# Editing a nanobody against a manganese transport regulator

The target is a manganese transport regulator from the Terrabacteria group.

Target sequence: MHLSDFHTFRGYEILDREKKKLTPSMEDYMEMIYRLCMNSPYVRMNQLAEKLNVRTSSSTKIVQKLNALDLVHYEKYGLIELSEKGKILGEYLYHRHHVIERFLELIGNQGSVLKDTELIEHYIRPELLHHLECFNAFMNQNKDIKERYEAFIDKEMNQH

Starting nanobody, numbered sequentially along its chain: QVQLVESGGGSVQAGGSLRLSCAASGRTSSINAMAWFRQAPGKERENVAVIKTSDGSTYYAESVKGRFTISRDNAKNTVYLQMNSLKPEDTAVYYCAALTYPPSNPMSILYYDYWGQGTQVTVSS

Co-folded model of the target and the binder:
């Protein structure tokens, strides 16, 4: 396995074990909870629902499922906290999102990079994700090659 | 986007000191760690030192522990590498790098999306 570090590999293992029980929507919740936990040890249900642009009743239902999987800790009327397992999975999902978003930016995606990232991220296998990660690193570390690619794309896109 | 510009490179005799600077501009609030990497001719680029923006935690490659110190001036969005007791094997192009998400291991080169142009450090015997 050519994953980038130990925590990314552990996150993949958790995702693989829970694959049958985790929907793309549940993955989006785990990623958002992880993002919100960067600024605070706890997440409020209304804060989460607002960020995900969903009803609070919908977010409560999903968070209860995540709690049953020991991915978050949530008590009635309380705050949402990541479990140890949830932190590891959330980190992987955030990393996956970041790698794909950067890849789409680097290849010159003219549309909404965020929208396209969200459409495909749930279906990118770890081996492919690692190749995208390596591509990003290579391009980011080789400015001359990156500039040559950008010039090529500009020419191709501006041919009328 | 984050832009990084290194300065402070140059030539020095073995045993000497140099201080590298890296100024960050653009979306600097998104930076979660800044690092120094180096690449000697014919070798792979390697991590030298990391500083996290969240708590100021530092990490060092074994080959530079006790000789190099990474520090940060948050007001100026600038990171420094104080290099003391320099050796010929420290000769390399030194790159500043930044990452914008909180990895569990900030030493991995694969997490760094933003890089400076590099500054040459030459240590003569």
């Amino acid at each position: 396995m050519h994953l980038s570090d130990f925590h990314t590999f552990r996150g993949y293992e958790i995702l693989d074990r829970e694959k049958k029980k985790l929907t793309p929507s549940m993955e989006d919740y785990m990623e958002m909870i992880y993002r919100l936990c960067m600024n605070s040890p706890y997440v409020r249900m209304n804060q989460l629902a607002e960020k995900l642009n969903v009803r609070t009743s919908s977010s409560t239902k999903i968070v209860q499922k995540l709690n049953a999987l020991d991915l978050v800790h949530y008590e009635k009327y309380g705050l949402i906290e990541l479990s140890e397992k949830g932190k590891i999975l959330g980190e992987y999902l955030y990393h996956r999102h970041h790698v794909i978003e950067r890849f789409l930016e680097l290849i010159g995606n003219q549309g909404s990079v965020l929208k396209d990232t969200e459409l495909i991220e749930h279906y990118i296998r770890p081996e492919l994700l690692h190749h995208l990660e390596c591509f990003n690193a290579f391009m980011n570390q080789n400015k001359d090659i990156k500039e040559r690619y950008e010039a090529f794309i500009d020419k191709e896109m501006n041919q009328h | 986007q984050v832009q990084l510009v290194e300065s402070g490179g140059g030539s020095v005799q073995a045993g000497g000191s140099l201080r590298l600077s890296c100024a960050a501009s653009g979306r600097t609030s998104s930076i979660n760690a800044m690092a120094w990497f180096r690449q000697a001719p014919g070798k792979e680029r390697e991590n030298v030192a990391v500083i996290k923006t969240s708590d100021g935690s530092t990490y060092y490659a074994e080959s530079v522990k006790g000789r190099f110190t990474i520090s940060r001036d948050n007001a100026k969005n600038t990171v420094y590498l104080q290099m003391n007791s320099l050796k010929p094997e420290d000769t390399a192009v030194y790159y500043c790098a930044a990452l914008t998400y909180p990895p569990s291991n900030p030493m991995s080169i694969l997490y760094y999306d933003y890089w400076g142009q590099g500054t040459q450090v030459t240590v003569s015997s």

Every structure and binding outcome here is computed rather than measured.

## Step 1: Positions 111 and 112

The starting nanobody is our first reference. Editing Y to H at position 111 and Y to L at position 112, both in its CDR3 loop, makes predicted binding much weaker. In the reference, binder Y111 hydrogen-bonds to target D5 and rests against target H95, while binder Y112 only grazes target N140. The variant cannot be placed reliably, and neither edit can be singled out. Both are dropped.

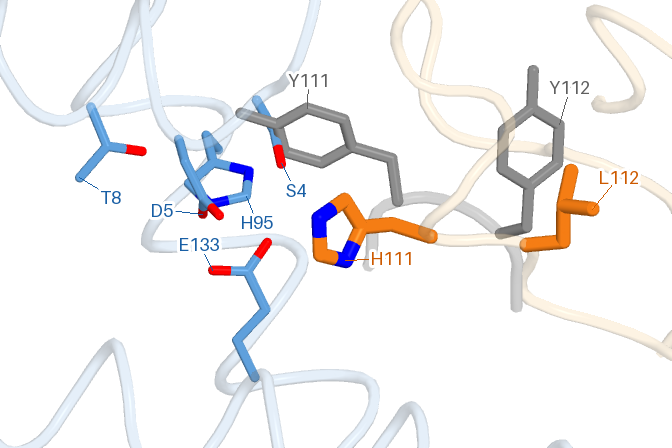
Y to H at position 111 and Y to L at position 112, with old side chains gray, new ones orange, and target residues, including D5 and H95, blue. Only one of the repeated predictions is pictured each time, with dashes for its possible hydrogen bonds; the text counts only contacts that most of the models share.

## Step 2: Position 113

With D to Q at position 113 in CDR3, predicted binding is far weaker, so D stays. Binder D113 forms a salt bridge with target R102 and hydrogen-bonds to target H98 and, through its backbone, to target N140. The variant has no dependable pose. Plausibly, Q gives up the charge pairing and offers nothing in exchange.

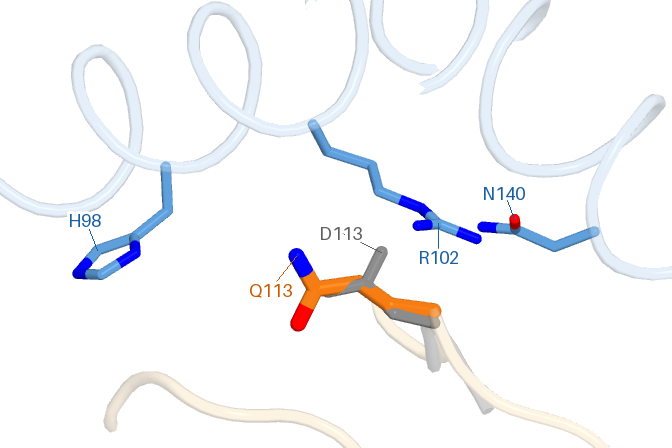
D to Q at position 113, with target H98, R102 and N140.

## Step 3: Position 109

The CDR3 edit I to R at position 109 weakens predicted binding and is discarded. Binder I109 lies against target Q141, which R hardly reaches. That lost contact need not be the cause: a long, positively charged side chain may simply suit this spot poorly.

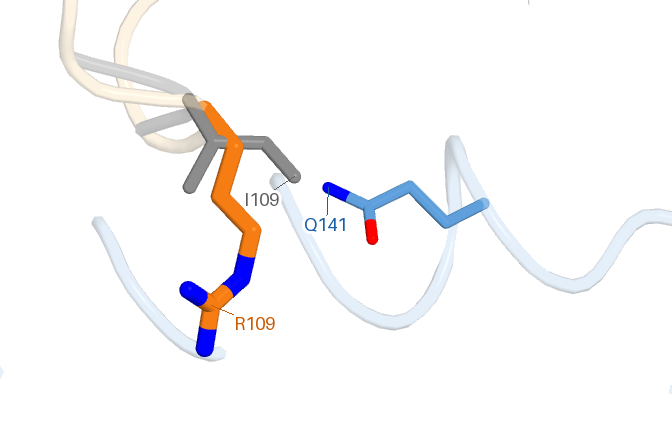
I to R at position 109, beside target Q141.

## Step 4: Positions 101 and 104

This step pairs Y to H at position 101 with S to A at position 104, both in CDR3. Predicted binding is weaker, and the reference stands. Binder Y101 lies across target Y94, H95 and H98, hydrogen-bonding to H95. The smaller H loses target H95 and bonds to H98 instead. Binder S104 touches target H7 and hydrogen-bonds to target E91, whereas A, lacking a hydroxyl, only brushes them. Either loss could matter.

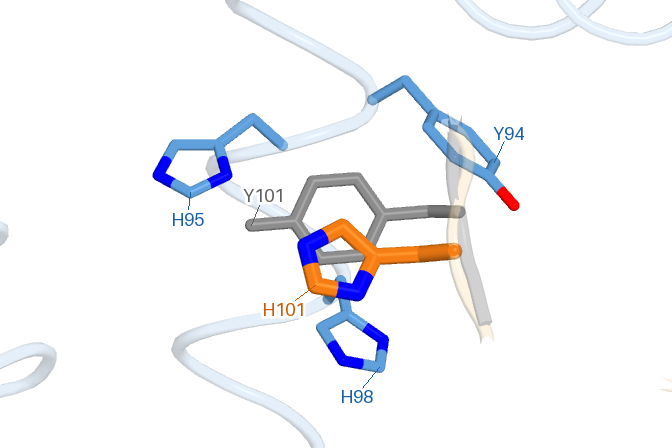
Y to H at position 101, with target Y94, H95 and H98.

## Step 5: Positions 100, 101, 110 and 114

CDR3 receives T to S at position 100, Y to D at position 101, L to F at position 110 and Y to R at position 114. Predicted binding becomes much weaker, and none is kept. In the reference, binder T100 and Y114 only skim the target, while L110 meets target E133. Losing the ring at 101 is a reasonable suspect, but with several edits and no trustworthy pose, the cause remains open.

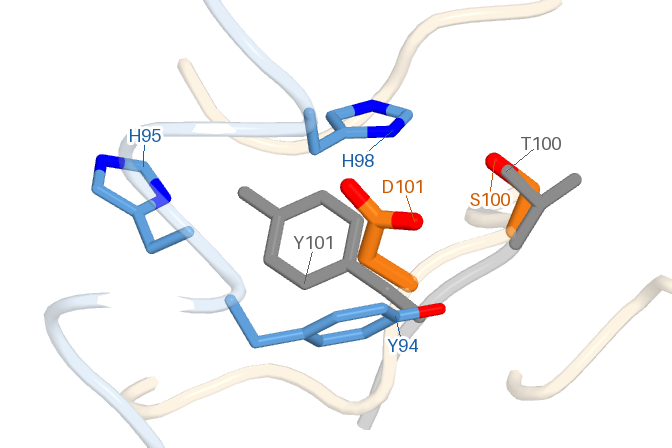
Y to D at position 101 and T to S at position 100, laid onto the reference pose with target Y94, H95 and H98.

## Step 6: Positions 101 and 107

Combining Y to W at position 101 with M to F at position 107 gives stronger predicted binding, and this variant becomes the reference. Binder W101 still covers target Y94, H95 and H98, though the hydrogen bond to H95 is gone. Its broader ring may fit these aromatic neighbours better. Binder position 107, also in CDR3, makes no lasting target contact before or after, but could contribute indirectly.

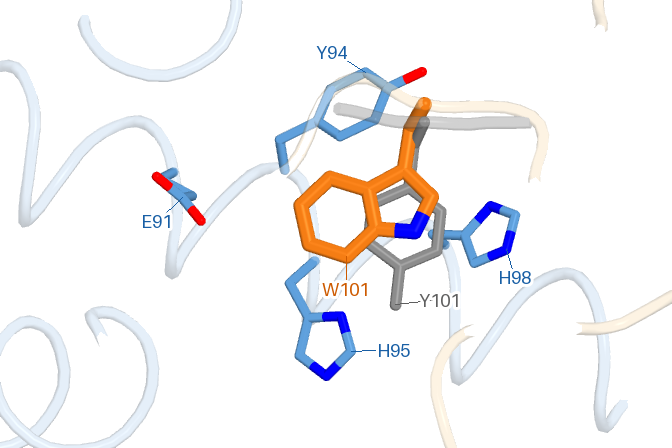
Y to W at position 101, with target E91, Y94, H95 and H98.

## Step 7: Positions 101 and 111

After W to H at position 101 and Y to L at position 111, predicted binding is far weaker, so the reference is unchanged. Both old rings press against target H95. Binder H101 loses that contact, although it hydrogen-bonds to target H98, and L111 scarcely meets the target. Binder S104 also loses its hydrogen bonds to target E91, suggesting that the large rings help seat the surrounding loop.

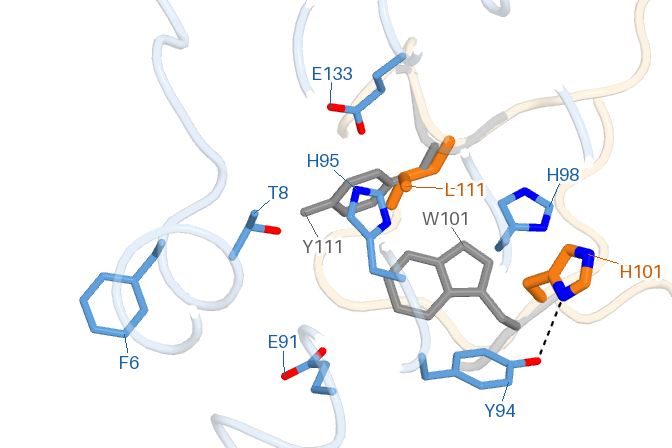
W to H at position 101 and Y to L at position 111, with target residues including E91, Y94, H95 and H98.

## Step 8: Positions 53, 102, 104 and 113

The edits are T to V at position 53 in CDR2 and, in CDR3, P to D at position 102, S to L at position 104 and D to Y at position 113. Predicted binding is about the same, and they are not carried forward.

Binder position 53 has no persistent contact either way. Binder D102 trades target Y34 and M38 for a backbone hydrogen bond to Y94. Binder L104 replaces hydrogen bonds to target E91 with packing against H7 and E91. Binder Y113 still hydrogen-bonds to target H98, now to its backbone, and engages target R102 and N140. In this combination, then, an acid at 113 is dispensable, though gains and losses may be cancelling.

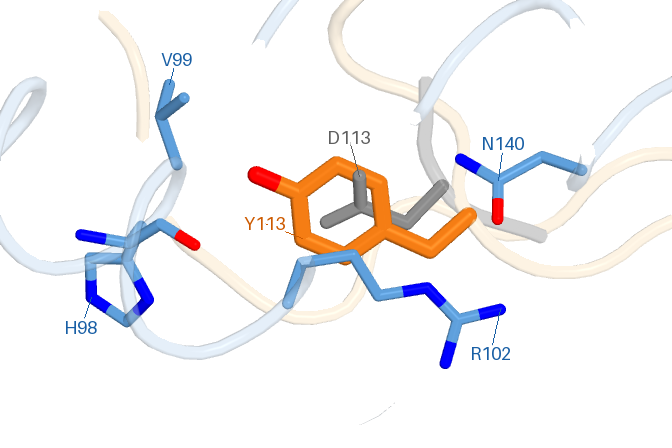
D to Y at position 113, with target H98, V99, R102 and N140.

## Step 9: Position 102

On its own, P to N at position 102 strengthens predicted binding, giving a new reference. Binder N102 stays against target M38, while its backbone hydrogen bond moves from target Y34 to Y94. Binder W101 also gains a hydrogen bond to target H98. P restricts the backbone and has no amide hydrogen, so replacing it may let the loop settle more favorably.

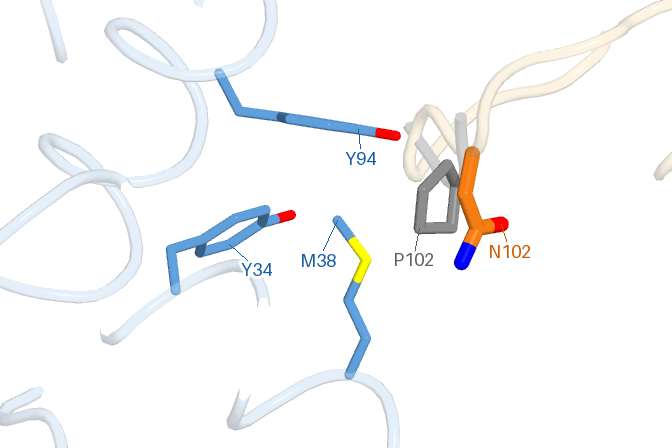
P to N at position 102, with target Y34, M38 and Y94.

## Step 10: Position 109

Editing I to E at position 109 leaves predicted binding essentially unchanged, and the reference keeps I. Like R earlier, E makes only glancing contact with target Q141. This packing therefore seems to matter little, and the difference between R and E may reflect charge or length.

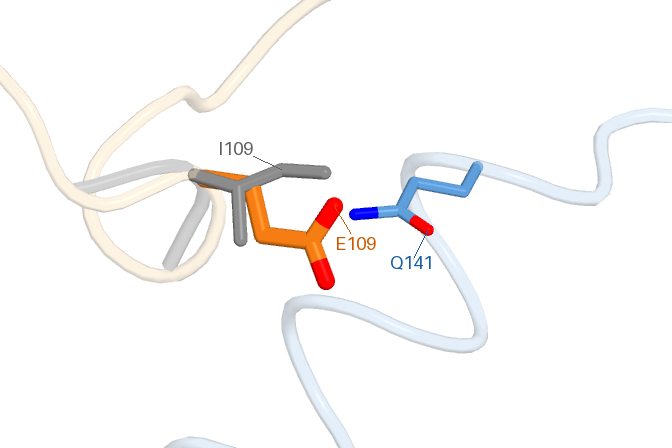
I to E at position 109, beside target Q141.

## Step 11: Position 112

With Y to E at position 112, predicted binding is much weaker, and the edit is dropped. Binder Y112 only brushes target N140, and the variant has no reliable placement, so the contacts do not explain the result. The ring may support the shape of CDR3 itself.

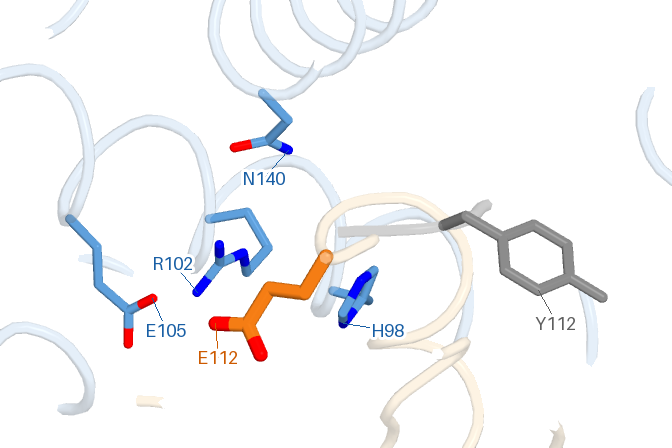
Y to E at position 112, laid onto the reference pose with target H98, R102, E105 and N140.

## Step 12: Position 101

The single edit W to Q at position 101 yields far weaker predicted binding, so W remains. Binder Q101 still touches target Y94, H95 and H98, with its hydrogen bond shifted from H98 to H95. Binder N102 loses its backbone bond to target Y94, while binder S104 picks up target H7. Reaching the same neighbours appears insufficient: this patch probably prefers a broad, rigid ring.

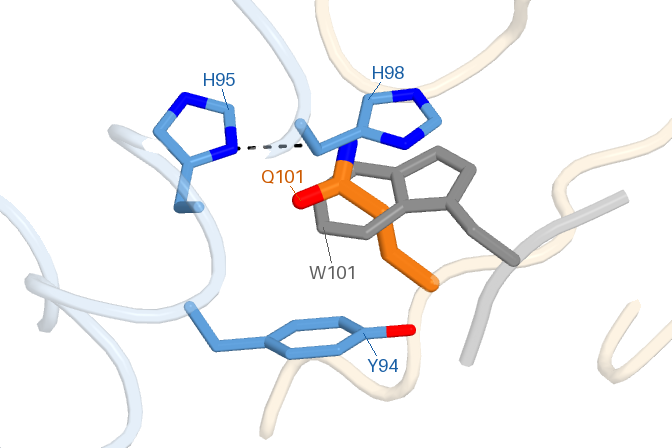
W to Q at position 101, with target Y94, H95 and H98.

## Step 13: Positions 101 and 109

Here W to V at position 101 accompanies I to M at position 109. Predicted binding is much weaker, and neither is kept. No convincing pose emerges. V is probably too short to span target Y94, H95 and H98 as W does, though its effect is not isolated.

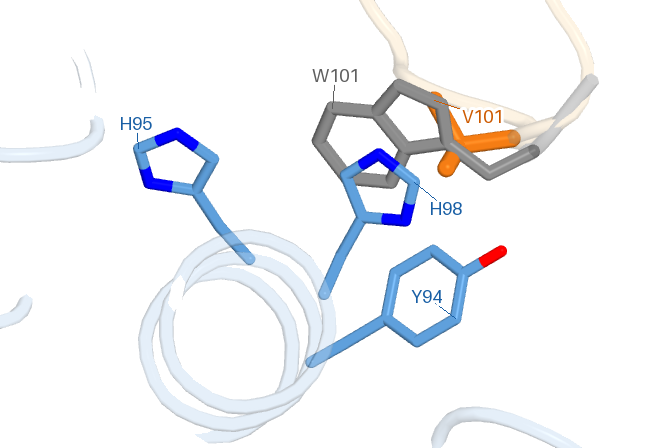
W to V at position 101, laid onto the reference pose with target Y94, H95 and H98.

## Step 14: Positions 109 and 110

Together, I to L at position 109 and L to G at position 110 make predicted binding far weaker, leaving the reference in place. The old side chains meet target Q141 and E133, respectively, and the variant's placement is uncertain. G at 110 is the likelier cause, since it removes a packing side chain and loosens the backbone.

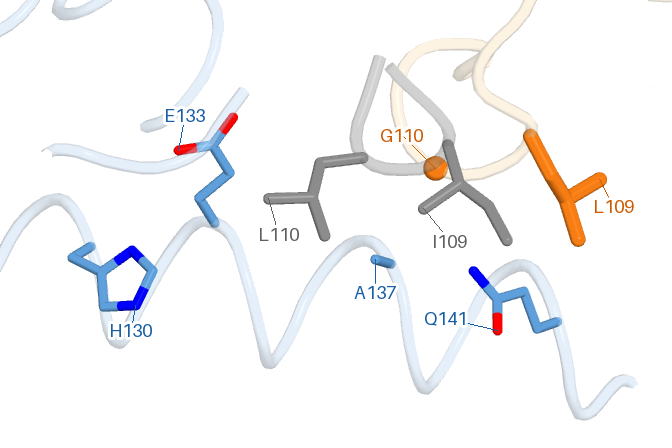
L to G at position 110 and I to L at position 109, with target H130, E133, A137 and Q141.

## Step 15: Positions 54, 101, 102 and 113

This step combines S to G at position 54 in CDR2, W to Y at position 101, N to Y at position 102 and D to F at position 113. Much weaker predicted binding follows, and all are discarded. Binder S54 has no stable target contact, but the other edits disturb residues that hold target M38, Y94, H95, H98 and R102. F, unlike D or Y, has no polar group to offer target H98. Without a credible pose, that is only one possible explanation.

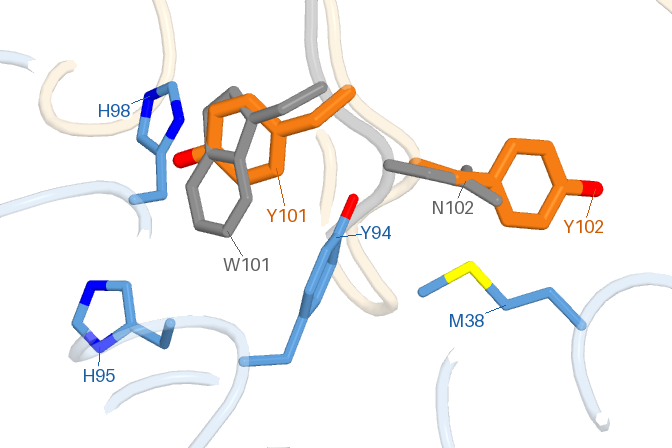
W to Y at position 101 and N to Y at position 102, laid onto the reference pose with target M38, Y94, H95 and H98.

## Step 16: Positions 105, 108, 109 and 110

CDR3 receives N to D at position 105, S to N at position 108, I to G at position 109 and L to M at position 110. Predicted binding is stronger, and all are carried forward.

Binder M110 keeps target E133 and adds C134 and A137, perhaps because its flexible, nonpolar chain follows the helix surface. Binder D105 settles against target L3, which N only grazed. Binder N108 remains peripheral, and G109 largely gives up target Q141. Binder D113 gains a backbone hydrogen bond to target R102 and a hydrogen bond to target N140. No single edit can take the credit.

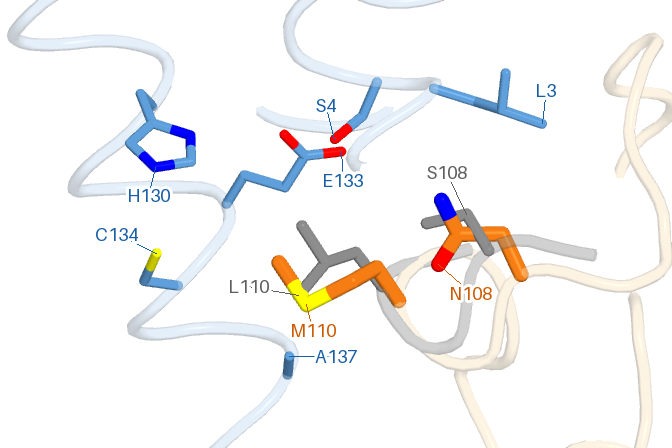
L to M at position 110 and S to N at position 108, with target residues including L3, S4, E133, C134 and A137.

## The resulting design

The step 16 variant is the best overall, with a confidently modelled interface and far stronger predicted binding than the start. It carries the new residues W101, N102, D105, F107, N108, G109 and M110.

Final sequence: QVQLVESGGGSVQAGGSLRLSCAASGRTSSINAMAWFRQAPGKERENVAVIKTSDGSTYYAESVKGRFTISRDNAKNTVYLQMNSLKPEDTAVYYCAALTWNPSDPFNGMYYDYWGQGTQVTVSS

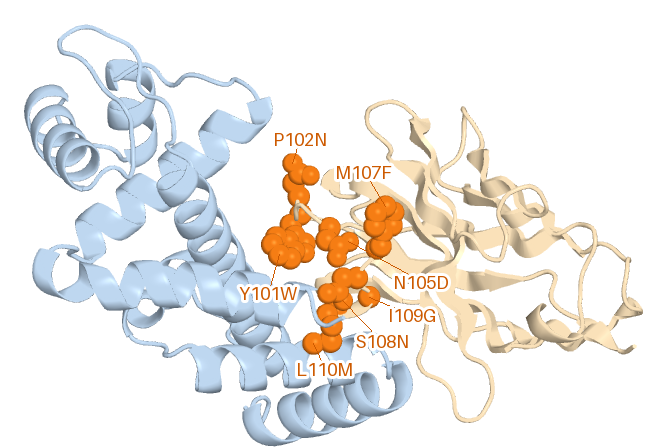
The whole final complex, with the target pale blue, the binder pale orange, and side chains that differ from the start as orange spheres.

## What this target wants

The predictions favor a CDR3 spread across the target's helices, with a large aromatic at binder position 101 covering target Y94, H95 and H98. The best designs have W there, and N rather than P at 102, beside target M38 and Y94. They have a nonpolar chain such as M at binder 110, against target E133, C134 and A137. Binder 113 engages target H98, R102 and N140: D suits it, and Y is tolerated in one combination.

Supporting contacts join binder S104 to target E91, binder D105 to target L3, binder Y111 to target S4 and H95, and binder Y114 to target R102. The binder's framework W115 rests on target N140 and Q141.

Single edits argue against Q at binder 101 or 113, R at 109 and E at 112. Combined edits also caution against H, D or V at 101, G at 110 and replacing Y111. Binder 109 can give up its packing, yet the predictions favor keeping Y112, however little of the target it touches.